User: The target is Xenopus apoptosis-associated speck-like protein containing a CARD.

Target sequence: MGLQQSKMLPTKTADDLINKLPRSTLRETLVKTLEMLGRGQFNEFKERLSGWDVSPGYERIPMGSLQGADVGKVADLIIDYYKNSYGVKVTLGVLGAIGAKSAANHLEKIKEMSL

Starting nanobody, numbered sequentially: EVQLQASGGGFVQPGGSLRLSCAASGATFNTLISGWFRQAPGKEREFVSAIFEFLGGYHYYADSVKGRFTISRDNSKNTVYLQMNSLRAEDTATYYCAWGQRRRSGSPFDYWGQGTQVTVSS

Predicted structure:
Amino acid sequence: MGLQQSKMLPTKTADDLINKLPRSTLRETLVKTLEMLGRGQFNEFKERLSGWDVSPGYERIPMGSLQGADVGKVADLIIDYYKNSYGVKVTLGVLGAIGAKSAANHLEKIKEMSL
Amino acid sequence: EVQLQASGGGFVQPGGSLRLSCAASGATFNTLISGWFRQAPGKEREFVSAIFEFLGGYHYYADSVKGRFTISRDNSKNTVYLQMNSLRAEDTATYYCAWGQRRRSGSPFDYWGQGTQVTVSS
């Protein structure tokens, strides 16, 4: 009950805001980001994602799950495997590794928020 | 230059409703975020609600107003609204609209309105 009296800092970090996003909102954001990739870049994204050196406690997404997957399925897999905050981090990392600057900049806006 | 004009405040009894408007003029193209803050005398300014245009128009609310307030936007008028229902005495404050077009660091809000007074009293 005393939480109202704690004088908590009103700051929400980008991770806090990202973790509160509804699945549908995050999915749409990821889909829009991935739609910025050309077909070759999207295939490269899937390959790098399946081989991504993920943090301890997470599993890699098998290439078998990504083969033939469209942007919507890939977004679902990212959220299923990595959840909100880590899913965004992994996506940005992979976009950076394949040189997809426009897509990375689009998604990066979410990480610059604070209220 | 962008200018924000907040309006729609007034006096209302507890349980009543008000609708605030925030009209933006000037170089308003490519809005990324718009929202409302409030400040009661002697208190710090607090977040009320925002629309994250760059997240497909996701609506976000402070816990204290969720379920009672509804934020919305009319793009044809460059106007953001705050429908305030089931008003309580603790909602009494000056309400400020804010919006952001560019992202650098810190707060996402670049422009602020002058505010409109909401008074909820028996």

Reply: All structures and outcomes here are computed predictions, not measurements.

User: What happens with Y to H at position 58, R to I at 103 and G to R at 106?

Reply: This variant ranks worse. In the starting binder, Y58 in CDR2 rests against target L21, P22 and T25, while in CDR3, R103 meets target E112 and G106 grazes S114. The variant has no reliable pose, so its contacts are unknown.

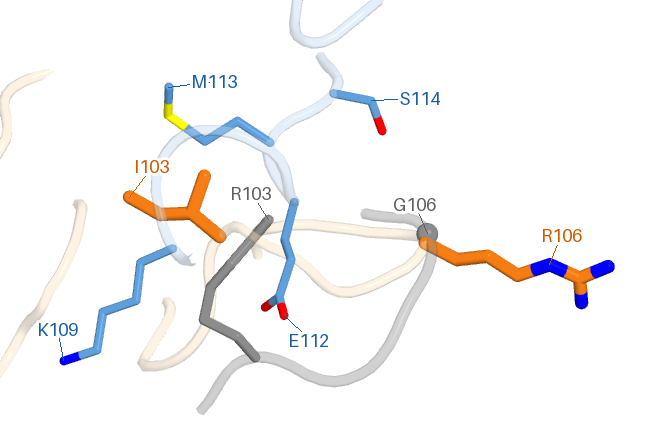
Substitutions to I103 and R106 near target E112 and S114, with old side chains gray, new ones orange and target residues blue. Throughout, dashed lines are the polar contacts of just the one model drawn; the text goes by what most predictions agree on, which may be fewer bonds.

User: And I to V at position 33, L to Q at 55 and Y to L at 58?

Reply: Binding is predicted to weaken. Binder I33 in CDR1 has no steady contact, but L55 in CDR2 nestles among target L21, T29, I110 and M113. Polar glutamine may suit that largely hydrophobic patch poorly, though no dependable pose confirms it.

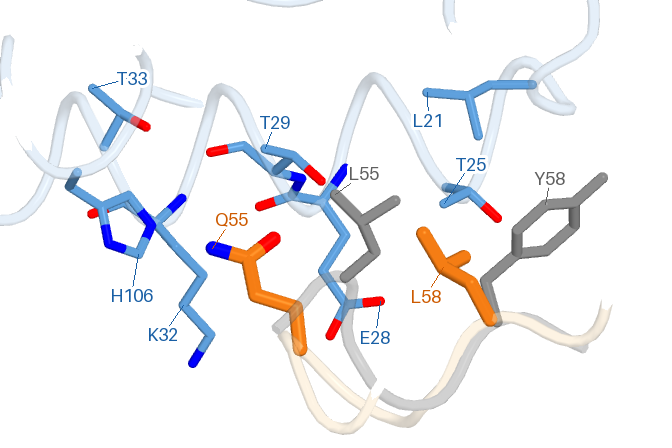
Substitutions to Q55 and L58, overlaid on the earlier pose near target L21, T25 and T29.

User: What about F to Y at position 54, L to H at 55 and Y to V at 58?

Reply: These are expected to hurt. Binder F54 in CDR2 lies against target K109, I110 and M113. The new contacts are uncertain, but added polarity at 54 and 55 and a smaller residue at 58 could loosen the loop's fit.

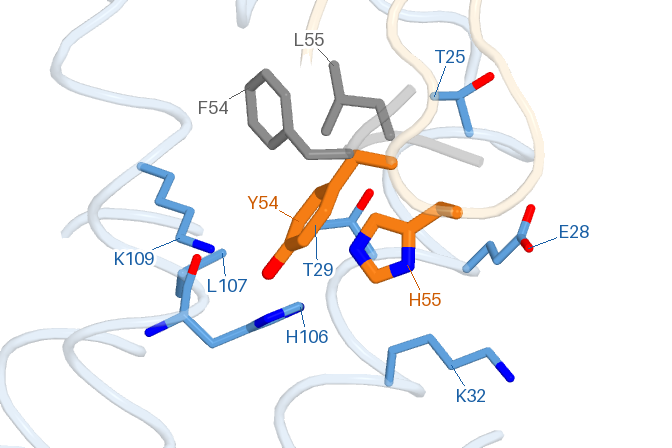
Substitutions to Y54 and H55, overlaid near target T29, H106 and K109.

User: F to R at position 54, L to F at 55 and G to L at 106?

Reply: The combination is computed to be unfavorable, with no trustworthy pose. Arginine would bring a positive charge near target K109, and the other substitutions add bulk, so any of them could contribute.

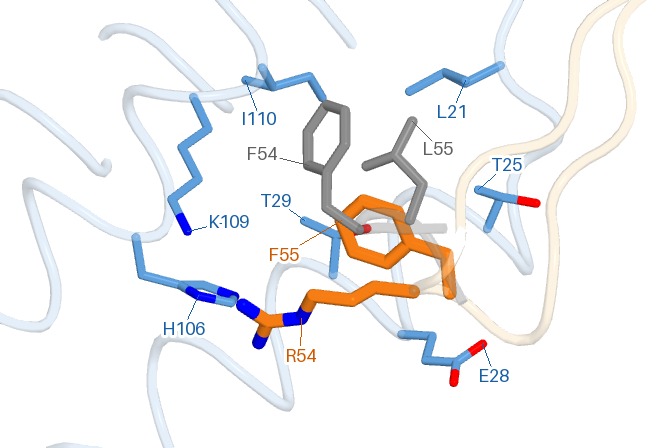
Substitutions to R54 and F55, overlaid near target L21, K109 and I110.

User: How about F to V at position 54, L to M at 55 and Y to H at 58?

Reply: It ranks worse. Valine and methionine remain hydrophobic, so shape may also matter around target I110 and M113. With histidine arriving too and the placement uncertain, that remains a guess.

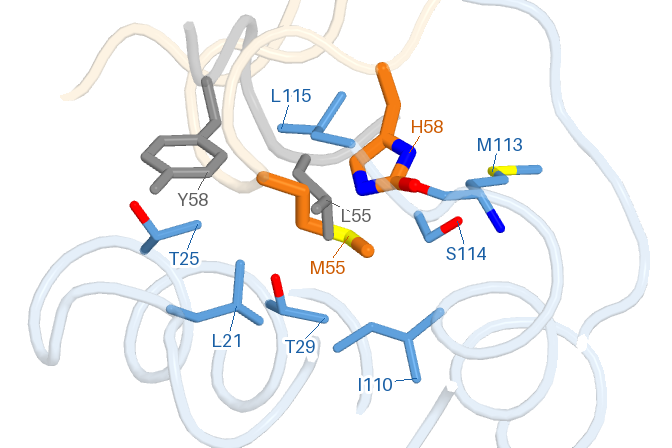
Substitutions to M55 and H58 near target L21, T25 and I110.

User: And F to L at position 52, R to K at 104 and G to N at 106?

Reply: Weaker binding is predicted. Binder F52 in CDR2 leans on target M113, whereas R104 and G106 only brush target E112 and S114. Losing the ring is a plausible cause, but the new contacts are unresolved.

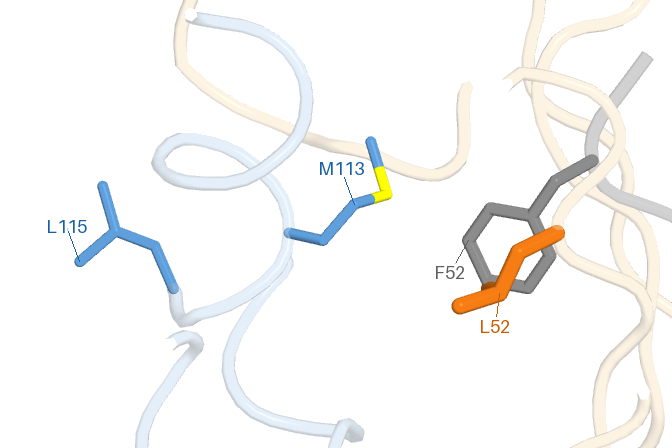
F to L at position 52, near target M113 and L115.

User: What about Y to W at position 58 and S to T at 105?

Reply: This ranks better and becomes the working design. Binder W58 keeps target L21 and P22 and exchanges T25 for K20. Its broader ring may cover that surface more fully, including the lysine's hydrocarbon stem. In CDR3, T105 grazes target E112 where serine had no steady contact, so either substitution could contribute.

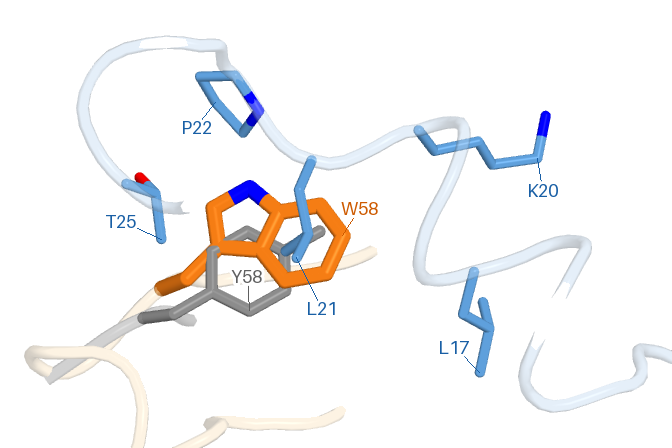
Y to W at position 58, near target K20, L21 and P22.

User: And I to M at position 33 with P to Q at 108?

Reply: The pair is computed to be favorable and joins the working design. Flexible M33 reaches target M113, which isoleucine did not steadily touch. In CDR3, P108 rested on target E112, while Q108 only skims E112 and S114.

Elsewhere, binder W58 loses target K20, but binder R102 gains a hydrogen bond to target N105 and packing plus a salt bridge with E112. Part of the benefit may therefore come indirectly, through CDR3 settling differently.

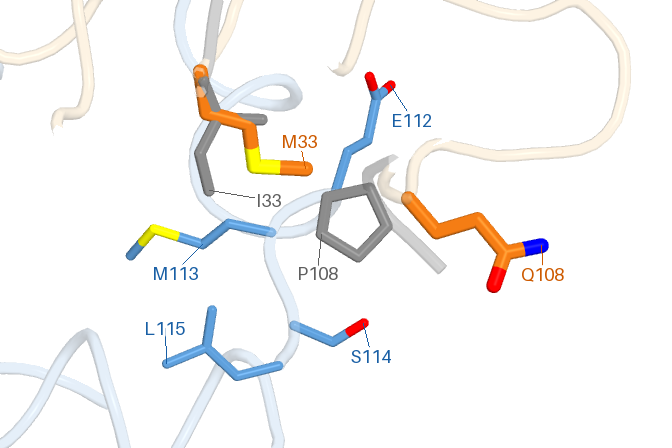
Substitutions to M33 and Q108 near target E112, M113 and S114.

User: R to K at position 102 and S to Y at 107?

Reply: This ranks far worse. Binder R102 ties together target N105 and E112 and lies against K109 despite their like charges. Binder S107, also in CDR3, touches E112 too. Lysine may not reproduce arginine's hydrogen bonds, and tyrosine may crowd the site, but no reliable pose distinguishes these possibilities.

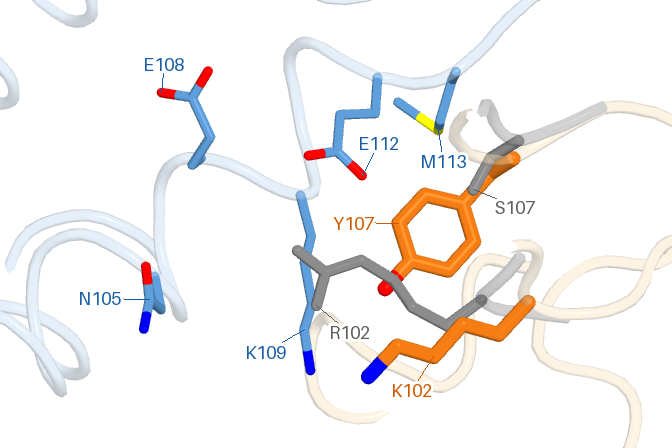
Substitutions to K102 and Y107 near target N105, K109 and E112.

User: What about M to S at position 33 and S to I at 107?

Reply: Binding is predicted to be much weaker, and the pose is uncertain. Serine is probably too short to reach target M113, while isoleucine would put a branched hydrophobic group beside the target's charged E112.

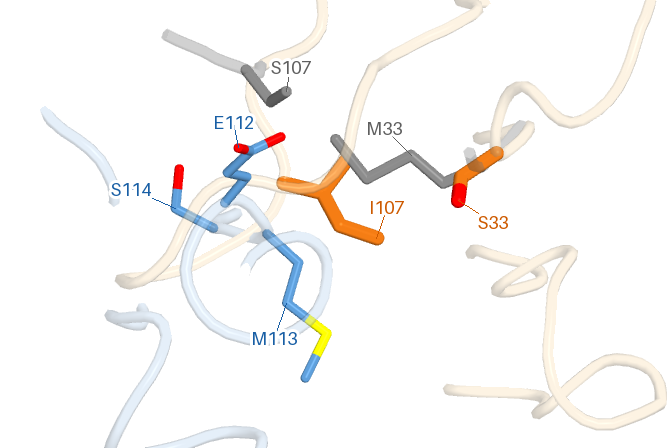
Substitutions to S33 and I107, overlaid near target E112 and M113.

User: And R to N at position 102 with S to I at 107?

Reply: They are expected to hurt badly. The pose shifts, and binder N102 holds none of arginine's contacts, while I107 meets target K109 instead of E112. Binder L32, F54 and Y96 also lose target K109, I110 and L3, respectively. Both substituted positions let go of E112, which may explain part of the drop.

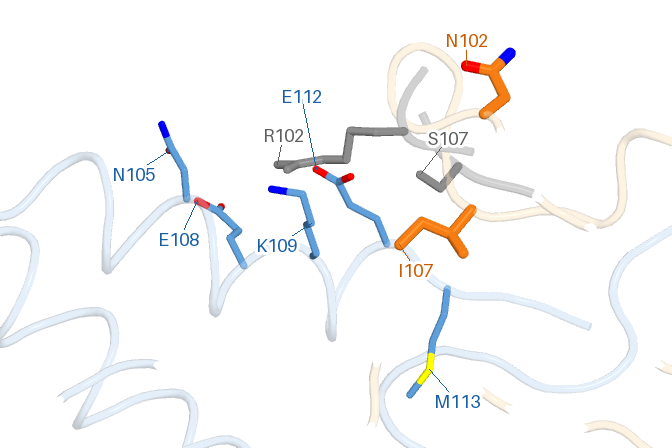
Substitutions to N102 and I107 near target K109 and E112.

User: L to F at position 32, L to N at 55 and S to F at 107?

Reply: The variant ranks far worse and cannot be placed confidently. Binder L32 in CDR1 normally touches target K109. The rings may crowd the surface around K109 and E112, while asparagine would weaken the hydrophobic cover over I110 and M113.

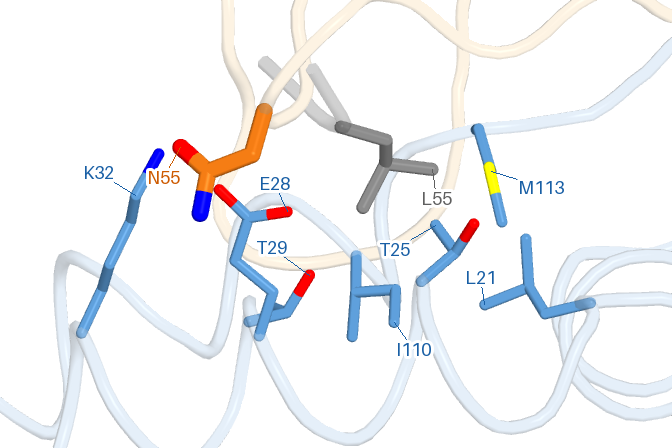
L to N at position 55, overlaid near target T29, I110 and M113.

User: How about F to G at position 54 and R to K at 102?

Reply: That is computed to be strongly unfavorable. Glycine removes the ring covering target K109, I110 and M113, and lysine may disturb the bonds to N105. No clear pose emerges.

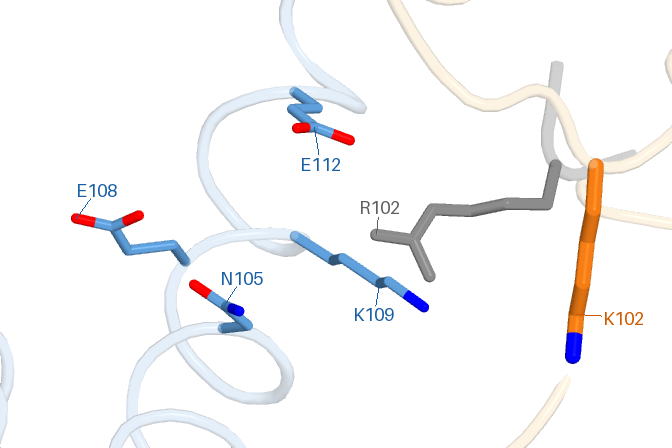
R to K at position 102, near target N105 and E112.

User: F to M at position 54, R to K at 102 and F to I at 109?

Reply: Much weaker binding is predicted, with the new contacts undetermined. Binder F109 in CDR3 sits against target L115, so two contacting rings disappear. Every variant carrying K102 has fared poorly, though none isolates it.

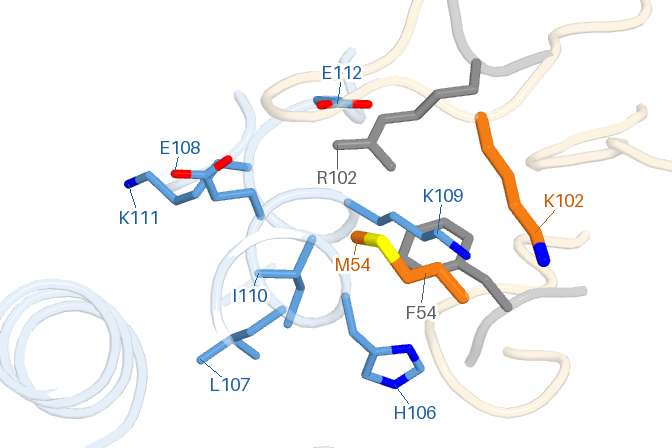
Substitutions to M54 and K102, overlaid near target K109, I110 and E112.

User: And F to L at position 54, R to F at 102 and S to T at 107?

Reply: It ranks far worse. The binder docks differently: L54 meets target T25, F102 meets I18, V88, L107 and E108, and T107 meets A14 and I18. These largely hydrophobic contacts apparently cannot replace the earlier arrangement.

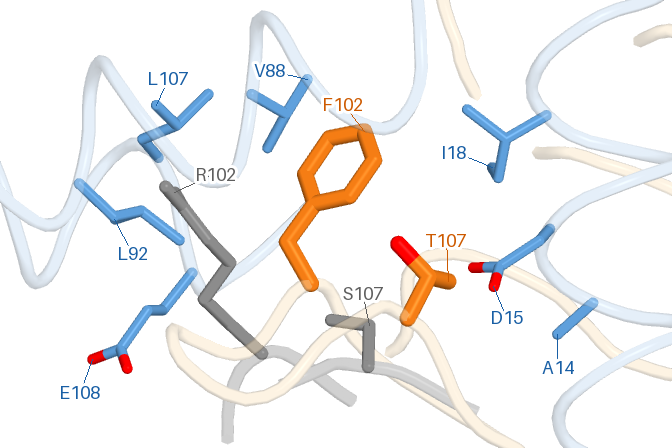
Substitutions to F102 and T107 near target A14, I18 and V88, with the old binder overlaid on the new pose.

User: What about F to I at position 52 and F to W at 54?

Reply: These are expected to hurt considerably. Both phenylalanines touch target M113, and a branched chain alongside a larger ring may fit around it poorly. There is no dependable pose to check.

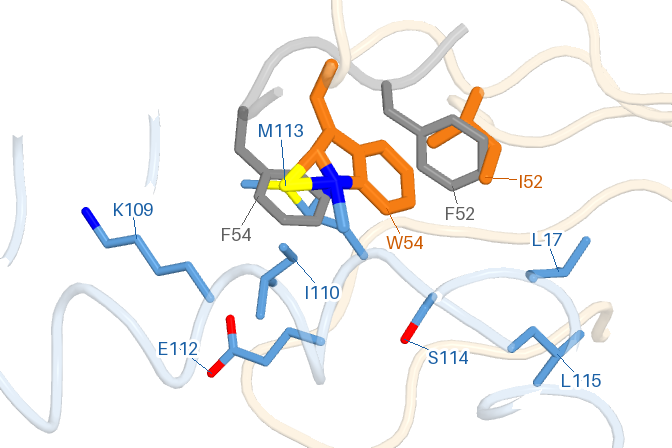
Substitutions to I52 and W54 near target I110 and M113.

User: L to F at position 32 and F to H at 52?

Reply: The pair is computed to be very unfavorable, leaving the placement unclear. Extra bulk beside target K109 or a more polar ring against M113 could be responsible.

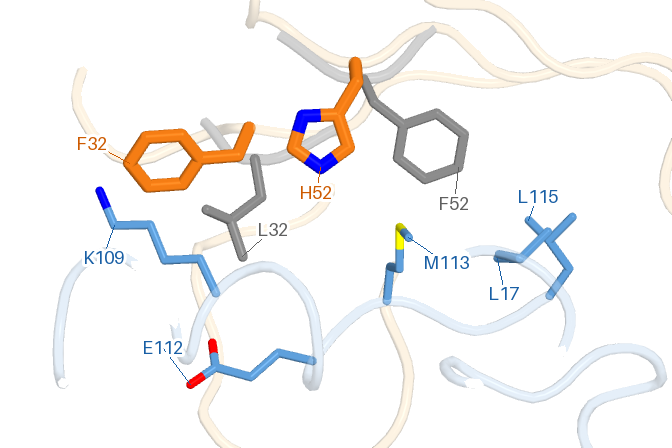
Substitutions to F32 and H52, overlaid near target K109 and M113.

User: And L to I at position 32 with S to F at 107?

Reply: This also ranks far worse, without a reliable pose. Isoleucine changes the branching beside target K109, and phenylalanine adds bulk beside E112. Every enlargement of binder S107 has accompanied a large drop, suggesting limited room, though always alongside other substitutions.

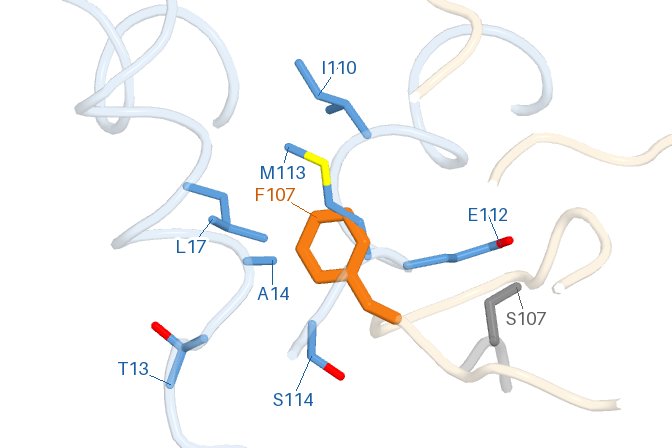
S to F at position 107, overlaid near target E112 and M113.

User: What about G to I at position 100, R to S at 102 and Q to R at 108?

Reply: This variant is predicted to bind more tightly and becomes the working design. Binder S102 gives up the salt bridge and the bonds to target N105, but still touches K109 and hydrogen-bonds to E112. Where Q108 made only glancing contact, R108 lies against target E112 and hydrogen-bonds to the backbone of E112 and S114 and to the S114 side chain, plausibly compensating. Binder I100, also in CDR3, has no steady contact, like the glycine before it, so its role is unexplained.

The pose shifts too: binder M33 gains target L115, F52 gains L17, and F54 exchanges M113 for H106. Binder Y96 and F109 lose target L3 and L115, respectively.

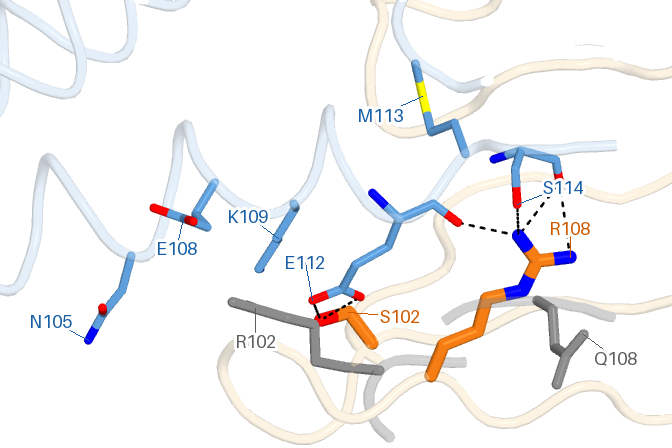
Substitutions to S102 and R108 near target K109, E112 and S114.

User: Which design is best overall, and what does this target want?

Reply: This last working design is best, ranking far better than the start. It carries M33, W58, I100, S102, T105 and R108, and its interface is confidently predicted.

Final sequence: EVQLQASGGGFVQPGGSLRLSCAASGATFNTLMSGWFRQAPGKEREFVSAIFEFLGGWHYYADSVKGRFTISRDNSKNTVYLQMNSLRAEDTATYYCAWIQSRRTGSRFDYWGQGTQVTVSS

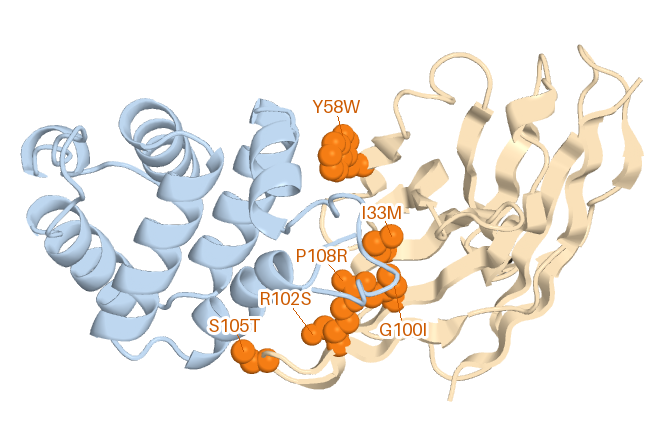
The final complex, with the target pale blue, the binder pale orange and side chains differing from the start as orange spheres.

The predictions favor a hydrophobic CDR2: F52 on target L17 and M113, F54 on H106, K109 and I110, L55 among L21, T29, I110 and M113, and a broad aromatic at 58 over K20, L21 and P22. Around it, binder M33 and framework F47 and Y60 gather on target L115, while binder L32 meets target K109 and E112.

In CDR3, they favor hydrogen bonding: S102, R108 and the G106 backbone engage target E112, R108 also holds S114, and T105 bonds to target N105.

They disfavor variants that reshape or add polarity to binder positions 52, 54 and 55, enlarge S107, or replace R102 without keeping polar contacts to target E112. Because the substitutions always come in groups, these preferences are inferences from combinations.